Scientist: The target is a phage protein from Bifidobacterium: MSTKPTDETRRIVQRRDRYRCAICDRETGSHWSGDSIHHREPRSHPFDRLHQPENLLQLCGSGTTGCHGWVHAHPARAYRLGYLVHTGKDPATIPVYYRTGGWQQLNKDGTRHPCPPPEDLPAHIDIKKGDQ

The starting nanobody, numbered sequentially, is: QVQLQESGGGLVQPGGSLRLSCAASGFTFSIDYMYWVRQAPEKGLEWVSTIEYRSGTTYYKESVKGRFTVSRDNAKNTLYLQMNSLKPEDAAQYYCATLAKRRRRRFYYYRGQGTQVTVSS

Predicted structure:
Amino acid sequence: MSTKPTDETRRIVQRRDRYRCAICDRETGSHWSGDSIHHREPRSHPFDRLHQPENLLQLCGSGTTGCHGWVHAHPARAYRLGYLVHTGKDPATIPVYYRTGGWQQLNKDGTRHPCPPPEDLPAHIDIKKGDQ
Amino acid sequence: QVQLQESGGGLVQPGGSLRLSCAASGFTFSIDYMYWVRQAPEKGLEWVSTIEYRSGTTYYKESVKGRFTVSRDNAKNTLYLQMNSLKPEDAAQYYCATLAKRRRRRFYYYRGQGTQVTVSS
Repeated sequence: MSTKPTDETRRIVQRRDRYRCAICDRETGSHWSGDSIHHREPRSHPFDRLHQPENLLQLCGSGTTGCHGWVHAHPARAYRLGYLVHTGKDPATIPVYYRTGGWQQLNKDGTRHPCPPPEDLPAHIDIKKGDQ
Repeated sequence: QVQLQESGGGLVQPGGSLRLSCAASGFTFSIDYMYWVRQAPEKGLEWVSTIEYRSGTTYYKESVKGRFTVSRDNAKNTLYLQMNSLKPEDAAQYYCATLAKRRRRRFYYYRGQGTQVTVSS
């Protein structure tokens, strides 16, 4: 089966995320190390909708740089903010915190809507500072 | 101190209507969204609707679209949920909630005590 999202799915995700990094809100292409489409639930545990919009986020950087690198370096916070999704969970049911727009659920049709934070979230959440 | 107080719940027959209110006070900072959420017996907390505070844009859970309308009164700092064509599935404790960004990239989730909606079978 496909190892990456289709070009159409990539365009849907980029448009949904307004061509900006979900975490720091910088425009795509503005980070010195580029940008990437991040899988919230990892490729290493394949499932039917692995490459669909609800599992994908527009982030700046790569696996070691920018906000994408931050996600890998801070997995506990990334799970709490919805940037990572635990194996077996439906990404469409796990809210994601956007710098602009706040908590959002990512719909399977490639849209999103504002929603409350996850029920089990601590009262205080340390949100990543913008890349500096 | 932030306070959210829901009211307007009660017992109605299927097909009936209720209007819930949420009086909000104690905010010393801007808010982006207000939410209605509900919890039925033996179920988790369920999102019902959202209103964007500044724009007034509204969002609804699919199962309530066309039946529920969220609105607000800017002068009274009050949020409303008009519930029409009520079904037994809508019976729940209803809460209004908000997420307030306080300082240093921190935020707090505030939810009221709730108001009970019961739909007779």

Colleague: All structures and binding effects here are computed predictions, not measurements.

Scientist: The first trial is p.Tyr109Met, in the binder's CDR3 loop. The starting design has no reliable pose, so the tyrosine's contacts are unknown. Is complex formation favoured or disfavoured?

Colleague: Favoured, by prediction, and this becomes the working design. Met109 rests against target Pro116 and Pro117. Its flexible, nonpolar chain probably suits their rings.

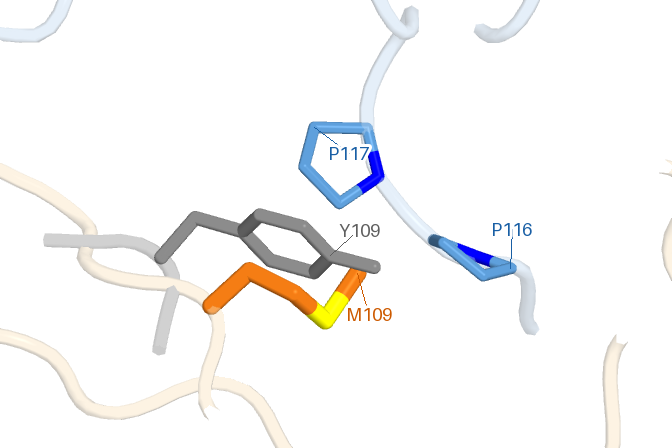
Mutation p.Tyr109Met, with the old side chain gray, the new one orange, and target Pro116 and Pro117 blue. Throughout, dashed lines are the polar contacts of just the one model drawn; some don't hold up in repeat predictions, and the text doesn't count them.

Scientist: Binder Tyr33 hydrogen-bonds to target Gly101's backbone and touches target Pro114. Binder Tyr59 meets target His113 and Pro114, and binder Arg105 meets target Lys129. Does p.Tyr33Phe/p.Tyr59Asn/p.Arg105Ser give the target a stronger partner?

Colleague: No, a far weaker one is predicted, with no dependable pose. Losing a hydroxyl and an aromatic ring may outweigh any relief from separating two positive charges.

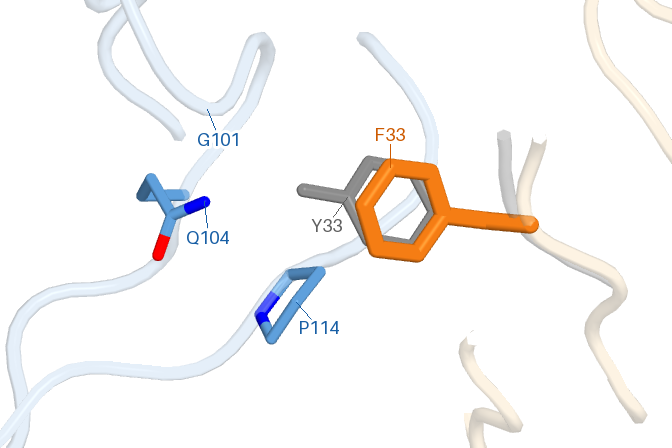
Mutation p.Tyr33Phe, overlaid on the earlier pose, with target Gly101, Gln104 and Pro114.

Scientist: In CDR3, Leu99 touches target Pro117, Phe107 touches target Tyr97 and Ile127, and Met109 covers the proline pair. Would p.Leu99Asp/p.Phe107Asn/p.Met109Tyr bind more weakly or more strongly?

Colleague: Probably neither; predicted binding is roughly equal, so the working design stays. The pose shifts: Asp99 meets target Ala123, Asn107 grazes target Ala123 and His124, and Tyr109 covers the prolines. Binder Tyr33 loses target Gly101, and binder Trp47 loses target Pro116. Tyrosine at 109 thus seems tolerable in this altered setting.

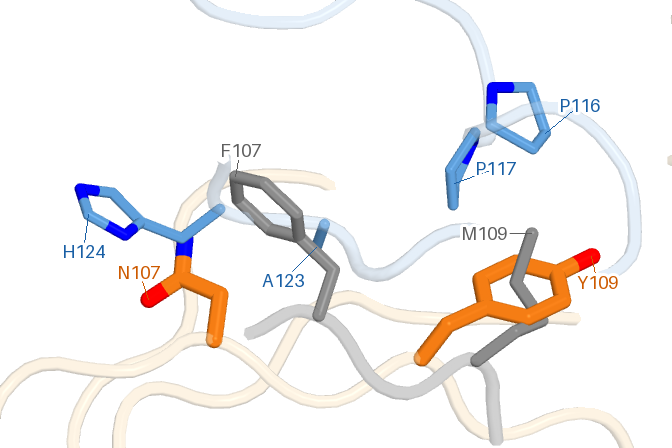
Mutations p.Phe107Asn/p.Met109Tyr, with the old binder overlaid on the new pose, near target Pro116, Pro117, Ala123 and His124.

Scientist: Binder Arg106 lies against target His124, Arg105 against target Lys129, and Tyr59 against target His113 and Pro114. Could p.Tyr59Leu/p.Arg105Met/p.Arg106Phe boost affinity?

Colleague: No, predicted binding falls sharply, and the binder cannot be placed reliably. Nonpolar replacements apparently do not suffice, though no single mutation can be blamed.

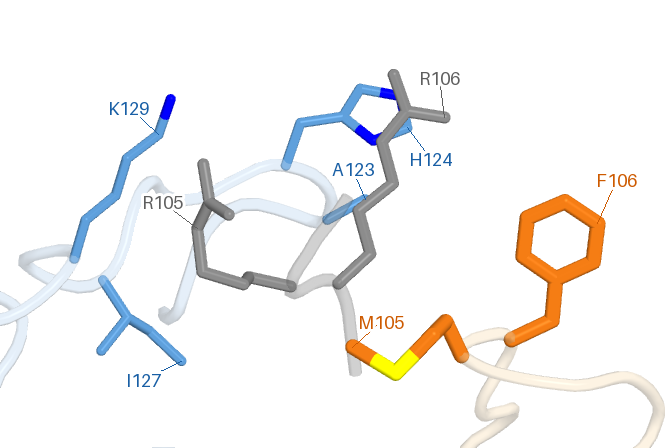
Mutations p.Arg105Met/p.Arg106Phe on the earlier pose, with target Ala123, His124, Ile127 and Lys129.

Scientist: Alone, p.Phe107Ile replaces the ring lying against target Tyr97 and Ile127. Does that favour or disfavour the complex?

Colleague: It strongly disfavours it in the model, leaving no trustworthy pose. Branched isoleucine may fit poorly where a flat ring sits.

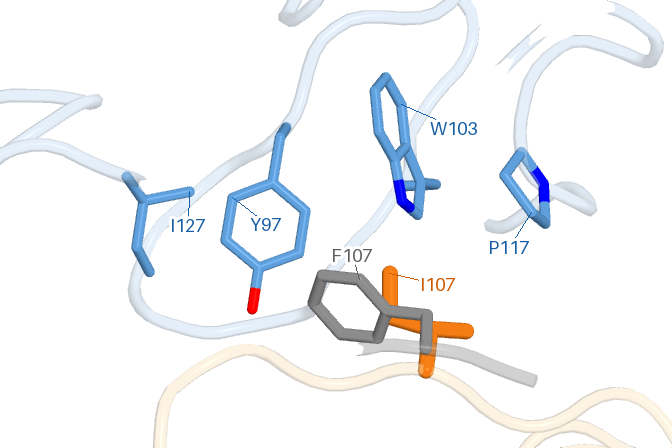
Mutation p.Phe107Ile with target Tyr97, Trp103, Pro117 and Ile127.

Scientist: Thr50, in CDR2, touches target Pro114 and hydrogen-bonds to its backbone. Does p.Thr50Val make a stronger partner?

Colleague: No, a much weaker one is expected, with no settled placement. Valine is nearly the same shape but has a methyl in place of the hydroxyl, which suggests that the hydrogen bond matters.

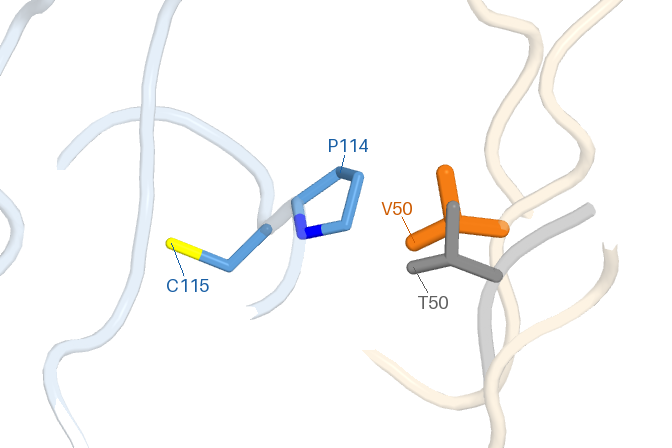
Mutation p.Thr50Val with target Pro114 and Cys115.

Scientist: The next trial, p.Thr50Trp/p.Tyr59Ile/p.Arg106Ser, changes the two CDR2 residues on target Pro114 and the arginine on target His124. Weaker or stronger?

Colleague: Far weaker, by prediction, and no clear pose emerges. Tryptophan cannot reproduce threonine's small polar contact and may crowd the site, but the other mutations could contribute.

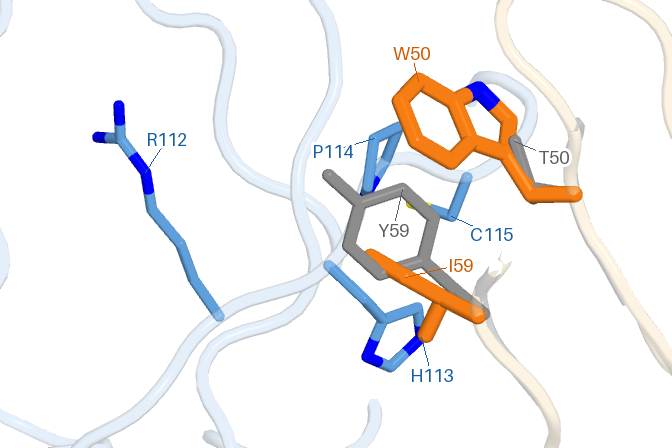
Mutations p.Thr50Trp/p.Tyr59Ile on the earlier pose, with target Arg112, His113, Pro114 and Cys115.

Scientist: Could p.Tyr59Val/p.Leu99Ile/p.Arg105Glu boost binding? The tyrosine touches target His113 and Pro114, the leucine target Pro117, and the arginine target Lys129.

Colleague: No, modelled binding drops steeply, and the contacts become uncertain. Glutamate could in principle attract that lysine, but reshaping two packing residues may cost more.

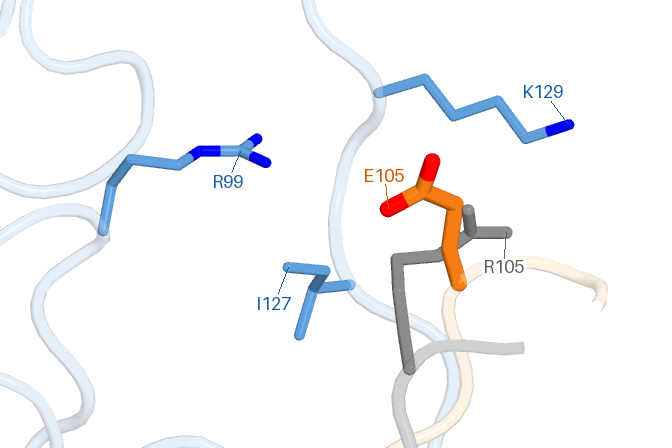
Mutation p.Arg105Glu with target Arg99, Ile127 and Lys129.

Scientist: With p.Phe107Trp, the ring against target Tyr97 and Ile127 grows larger. Is complex formation favoured?

Colleague: It is predicted to be heavily disfavoured, without a credible pose. Being aromatic is apparently not enough; tryptophan may be too bulky here.

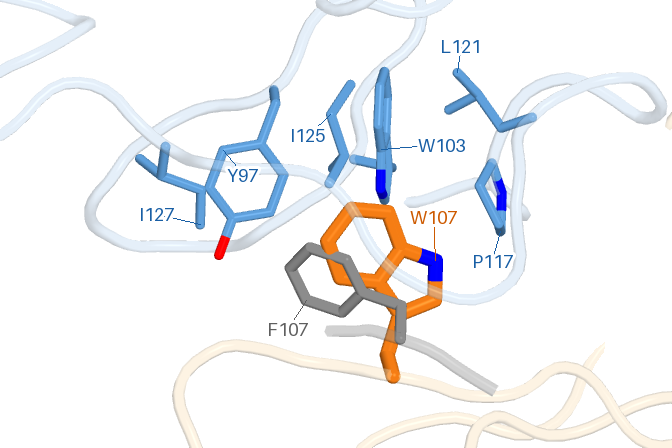
Mutation p.Phe107Trp with target Tyr97, Trp103, Pro117, Leu121, Ile125 and Ile127.

Scientist: Does p.Phe107Leu, at that same contact, give the target a stronger partner?

Colleague: No, a weaker one, though the computed loss is smaller than with isoleucine or tryptophan. The pose is again uncertain. Leucine may mimic phenylalanine's shape somewhat better than they do.

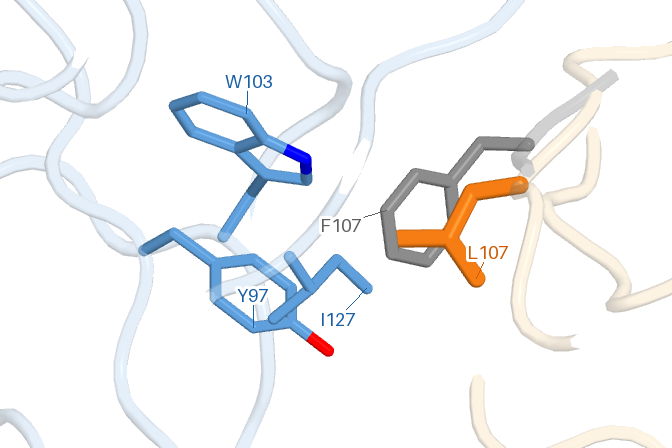
Mutation p.Phe107Leu with target Tyr97, Trp103 and Ile127.

Scientist: Tyr35, in CDR1, rests on target Cys115 and Pro116 and hydrogen-bonds to the cysteine's backbone. Would p.Tyr35Arg weaken or strengthen binding?

Colleague: Weaken it greatly, the prediction says, with no convincing placement. A charged side chain probably suits this largely nonpolar patch poorly.

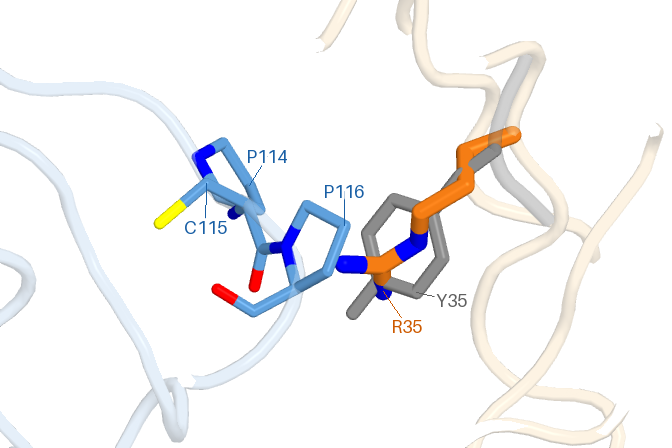
Mutation p.Tyr35Arg on the earlier pose, with target Pro114, Cys115 and Pro116.

Scientist: Could p.Tyr35Lys, replacing the same ring and hydrogen bond, raise affinity?

Colleague: No, expected affinity is much lower, and the pose is unresolved. Both substitutions trade a rigid ring for a flexible, charged chain, so they may share a cause.

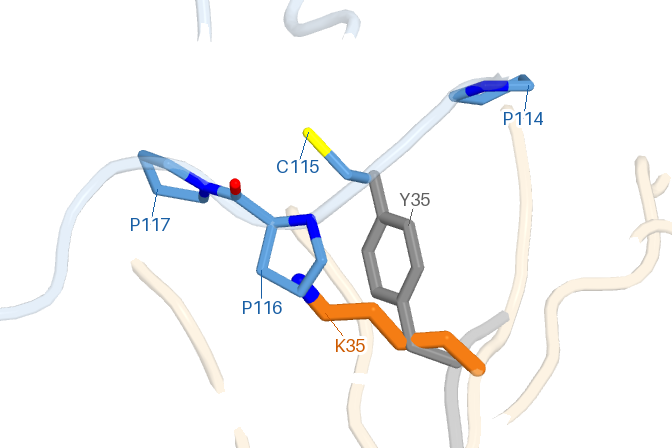
Mutation p.Tyr35Lys on the earlier pose, with target Pro114, Cys115, Pro116 and Pro117.

Scientist: Tyr33, also in CDR1, touches target Gly101 and Pro114, bonding to the glycine's backbone. Does p.Tyr33Ser favour or disfavour the complex?

Colleague: It strongly disfavours the modelled complex, and no firm pose remains. Serine keeps a hydroxyl but is probably too short to make the contacts this working design uses.

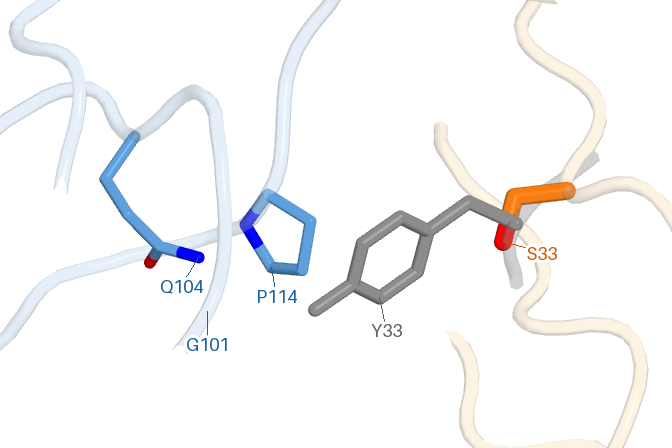
Mutation p.Tyr33Ser with target Gly101, Gln104 and Pro114.

Scientist: Asp32 in CDR1 and Arg104 in CDR3 make no lasting target contact, while Phe107 lies against target Tyr97 and Ile127. Does p.Asp32Ala/p.Arg104Gly/p.Phe107Ser make a stronger partner?

Colleague: Yes, a far stronger one is predicted, and it becomes the working design. Ala32 and Gly104 still lack steady contacts, but the pose shifts, and Ser107 forms a backbone-to-backbone hydrogen bond with target Ala123. In the binder's framework, Trp47 gains contact with target Gln105 and Cys115, and Tyr60's backbone bonds to target Asn107. Binder Tyr33 lets go of target Gly101 and Pro114. Smaller side chains may allow a better seating that no longer needs the phenylalanine, but the credit belongs to the three mutations together.

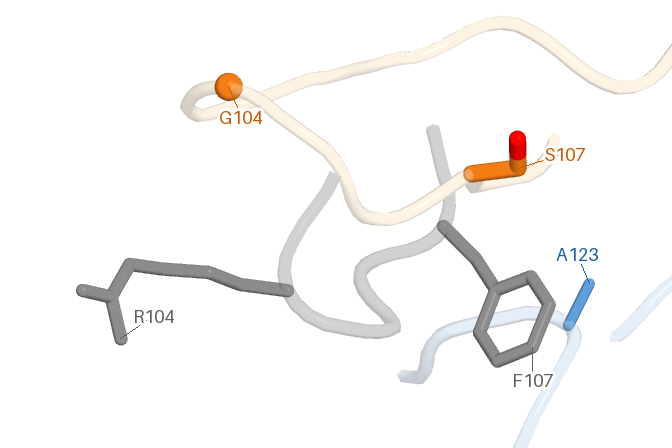
Mutations p.Arg104Gly/p.Phe107Ser, with the old binder overlaid on the new pose, near target Ala123.

Scientist: Ala100, in CDR3, has no consistent contact with the target. Would p.Ala100Val bind more weakly than this new working design, or more strongly?

Colleague: Much more weakly, by prediction. Val100 makes no steady contact either, yet binder Tyr60 loses its bond to target Asn107, and binder Glu62 leaves target Lys108. Local contacts do not explain this; the extra bulk might alter the loop and tilt the binder.

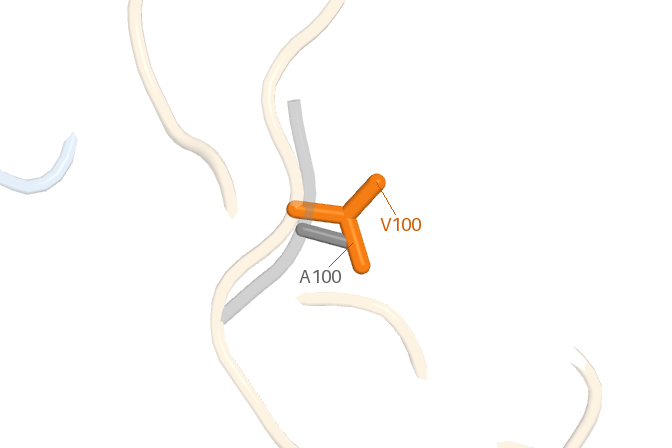
Mutation p.Ala100Val, with no target residue close enough to draw.

Scientist: Binder Tyr35 now touches target Cys115 and Pro116, Thr50 bonds to target Pro114's backbone, and Met109 touches target Pro116, Pro117 and Glu119. Could p.Tyr35Asn/p.Thr50Leu/p.Met109His boost binding?

Colleague: No, computed binding is greatly reduced, with no reliable pose. Disturbing three contacts along the proline-rich stretch is a plausible cause, though their shares cannot be separated.

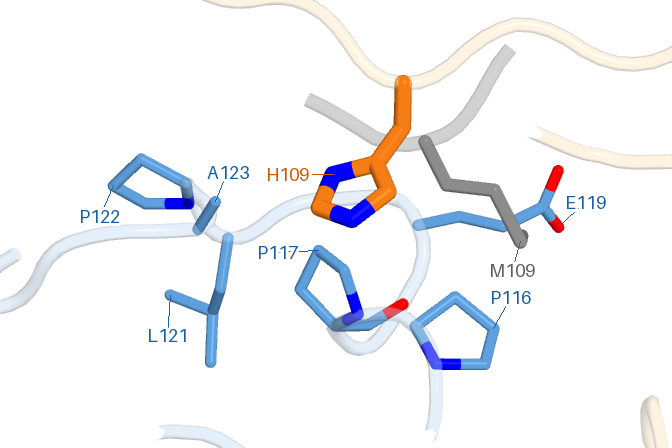
Mutation p.Met109His on the earlier pose, with target Pro116, Pro117, Glu119, Leu121, Pro122 and Ala123.

Scientist: And p.Met109Ile alone, replacing the methionine on those prolines and that glutamate: is complex formation favoured or disfavoured?

Colleague: Strongly disfavoured in the prediction. Ile109 touches the same three target residues, but binder Tyr60 and Glu62 lose their hold on target Asn107 and Lys108, respectively. Branching near the backbone may nudge the binder enough to break distant contacts.

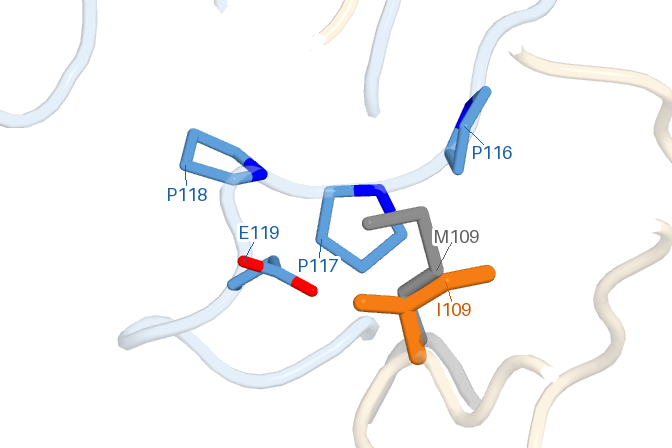
Mutation p.Met109Ile with target Pro116, Pro117, Pro118 and Glu119.

Scientist: Which design is best overall?

Colleague: The one carrying p.Asp32Ala/p.Arg104Gly/p.Phe107Ser/p.Tyr109Met, predicted to bind far better than the start and with a confidently modelled interface: QVQLQESGGGLVQPGGSLRLSCAASGFTFSIAYMYWVRQAPEKGLEWVSTIEYRSGTTYYKESVKGRFTVSRDNAKNTLYLQMNSLKPEDAAQYYCATLAKRRGRRSYMYRGQGTQVTVSS

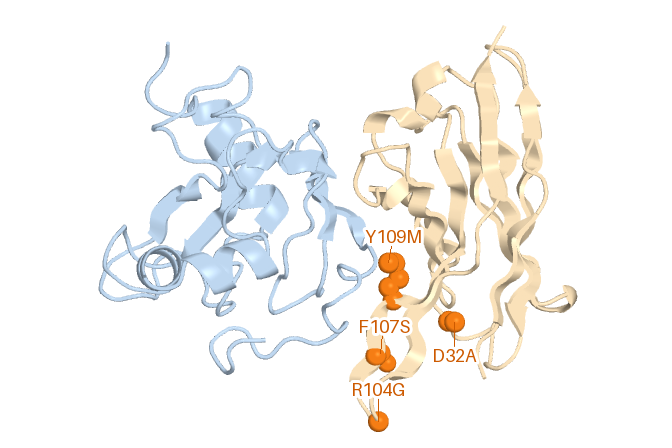
The final complex, with the target pale blue, the binder pale orange, and side chains that differ from the start as orange spheres.

Scientist: What does this target want from a binder?

Colleague: The predictions favour aromatic and nonpolar cover over target His113 to Pro117, supplied by binder Tyr35, Trp47, Tyr59, Leu99 and a flexible, unbranched Met109. They also favour a small hydroxyl-bearing residue, Thr50, bonding to target Pro114's backbone.

On one flank, binder Tyr60 and Glu62 hold target Asn107 and Lys108. On the other, binder Tyr108 covers target Asp120 to Pro122, Arg102 bonds to target Glu119's backbone, and Arg111 forms a salt bridge with that glutamate. Binder Ser107 bonds to target Ala123 through the backbone, and is favoured in combination with small residues at binder positions 32 and 104.

The predictions argue against positive charge at binder position 35, losing the hydroxyl at 50, valine at 100 and isoleucine at 109. Even a conservative mutation that preserves local contacts can disturb the modelled interface elsewhere.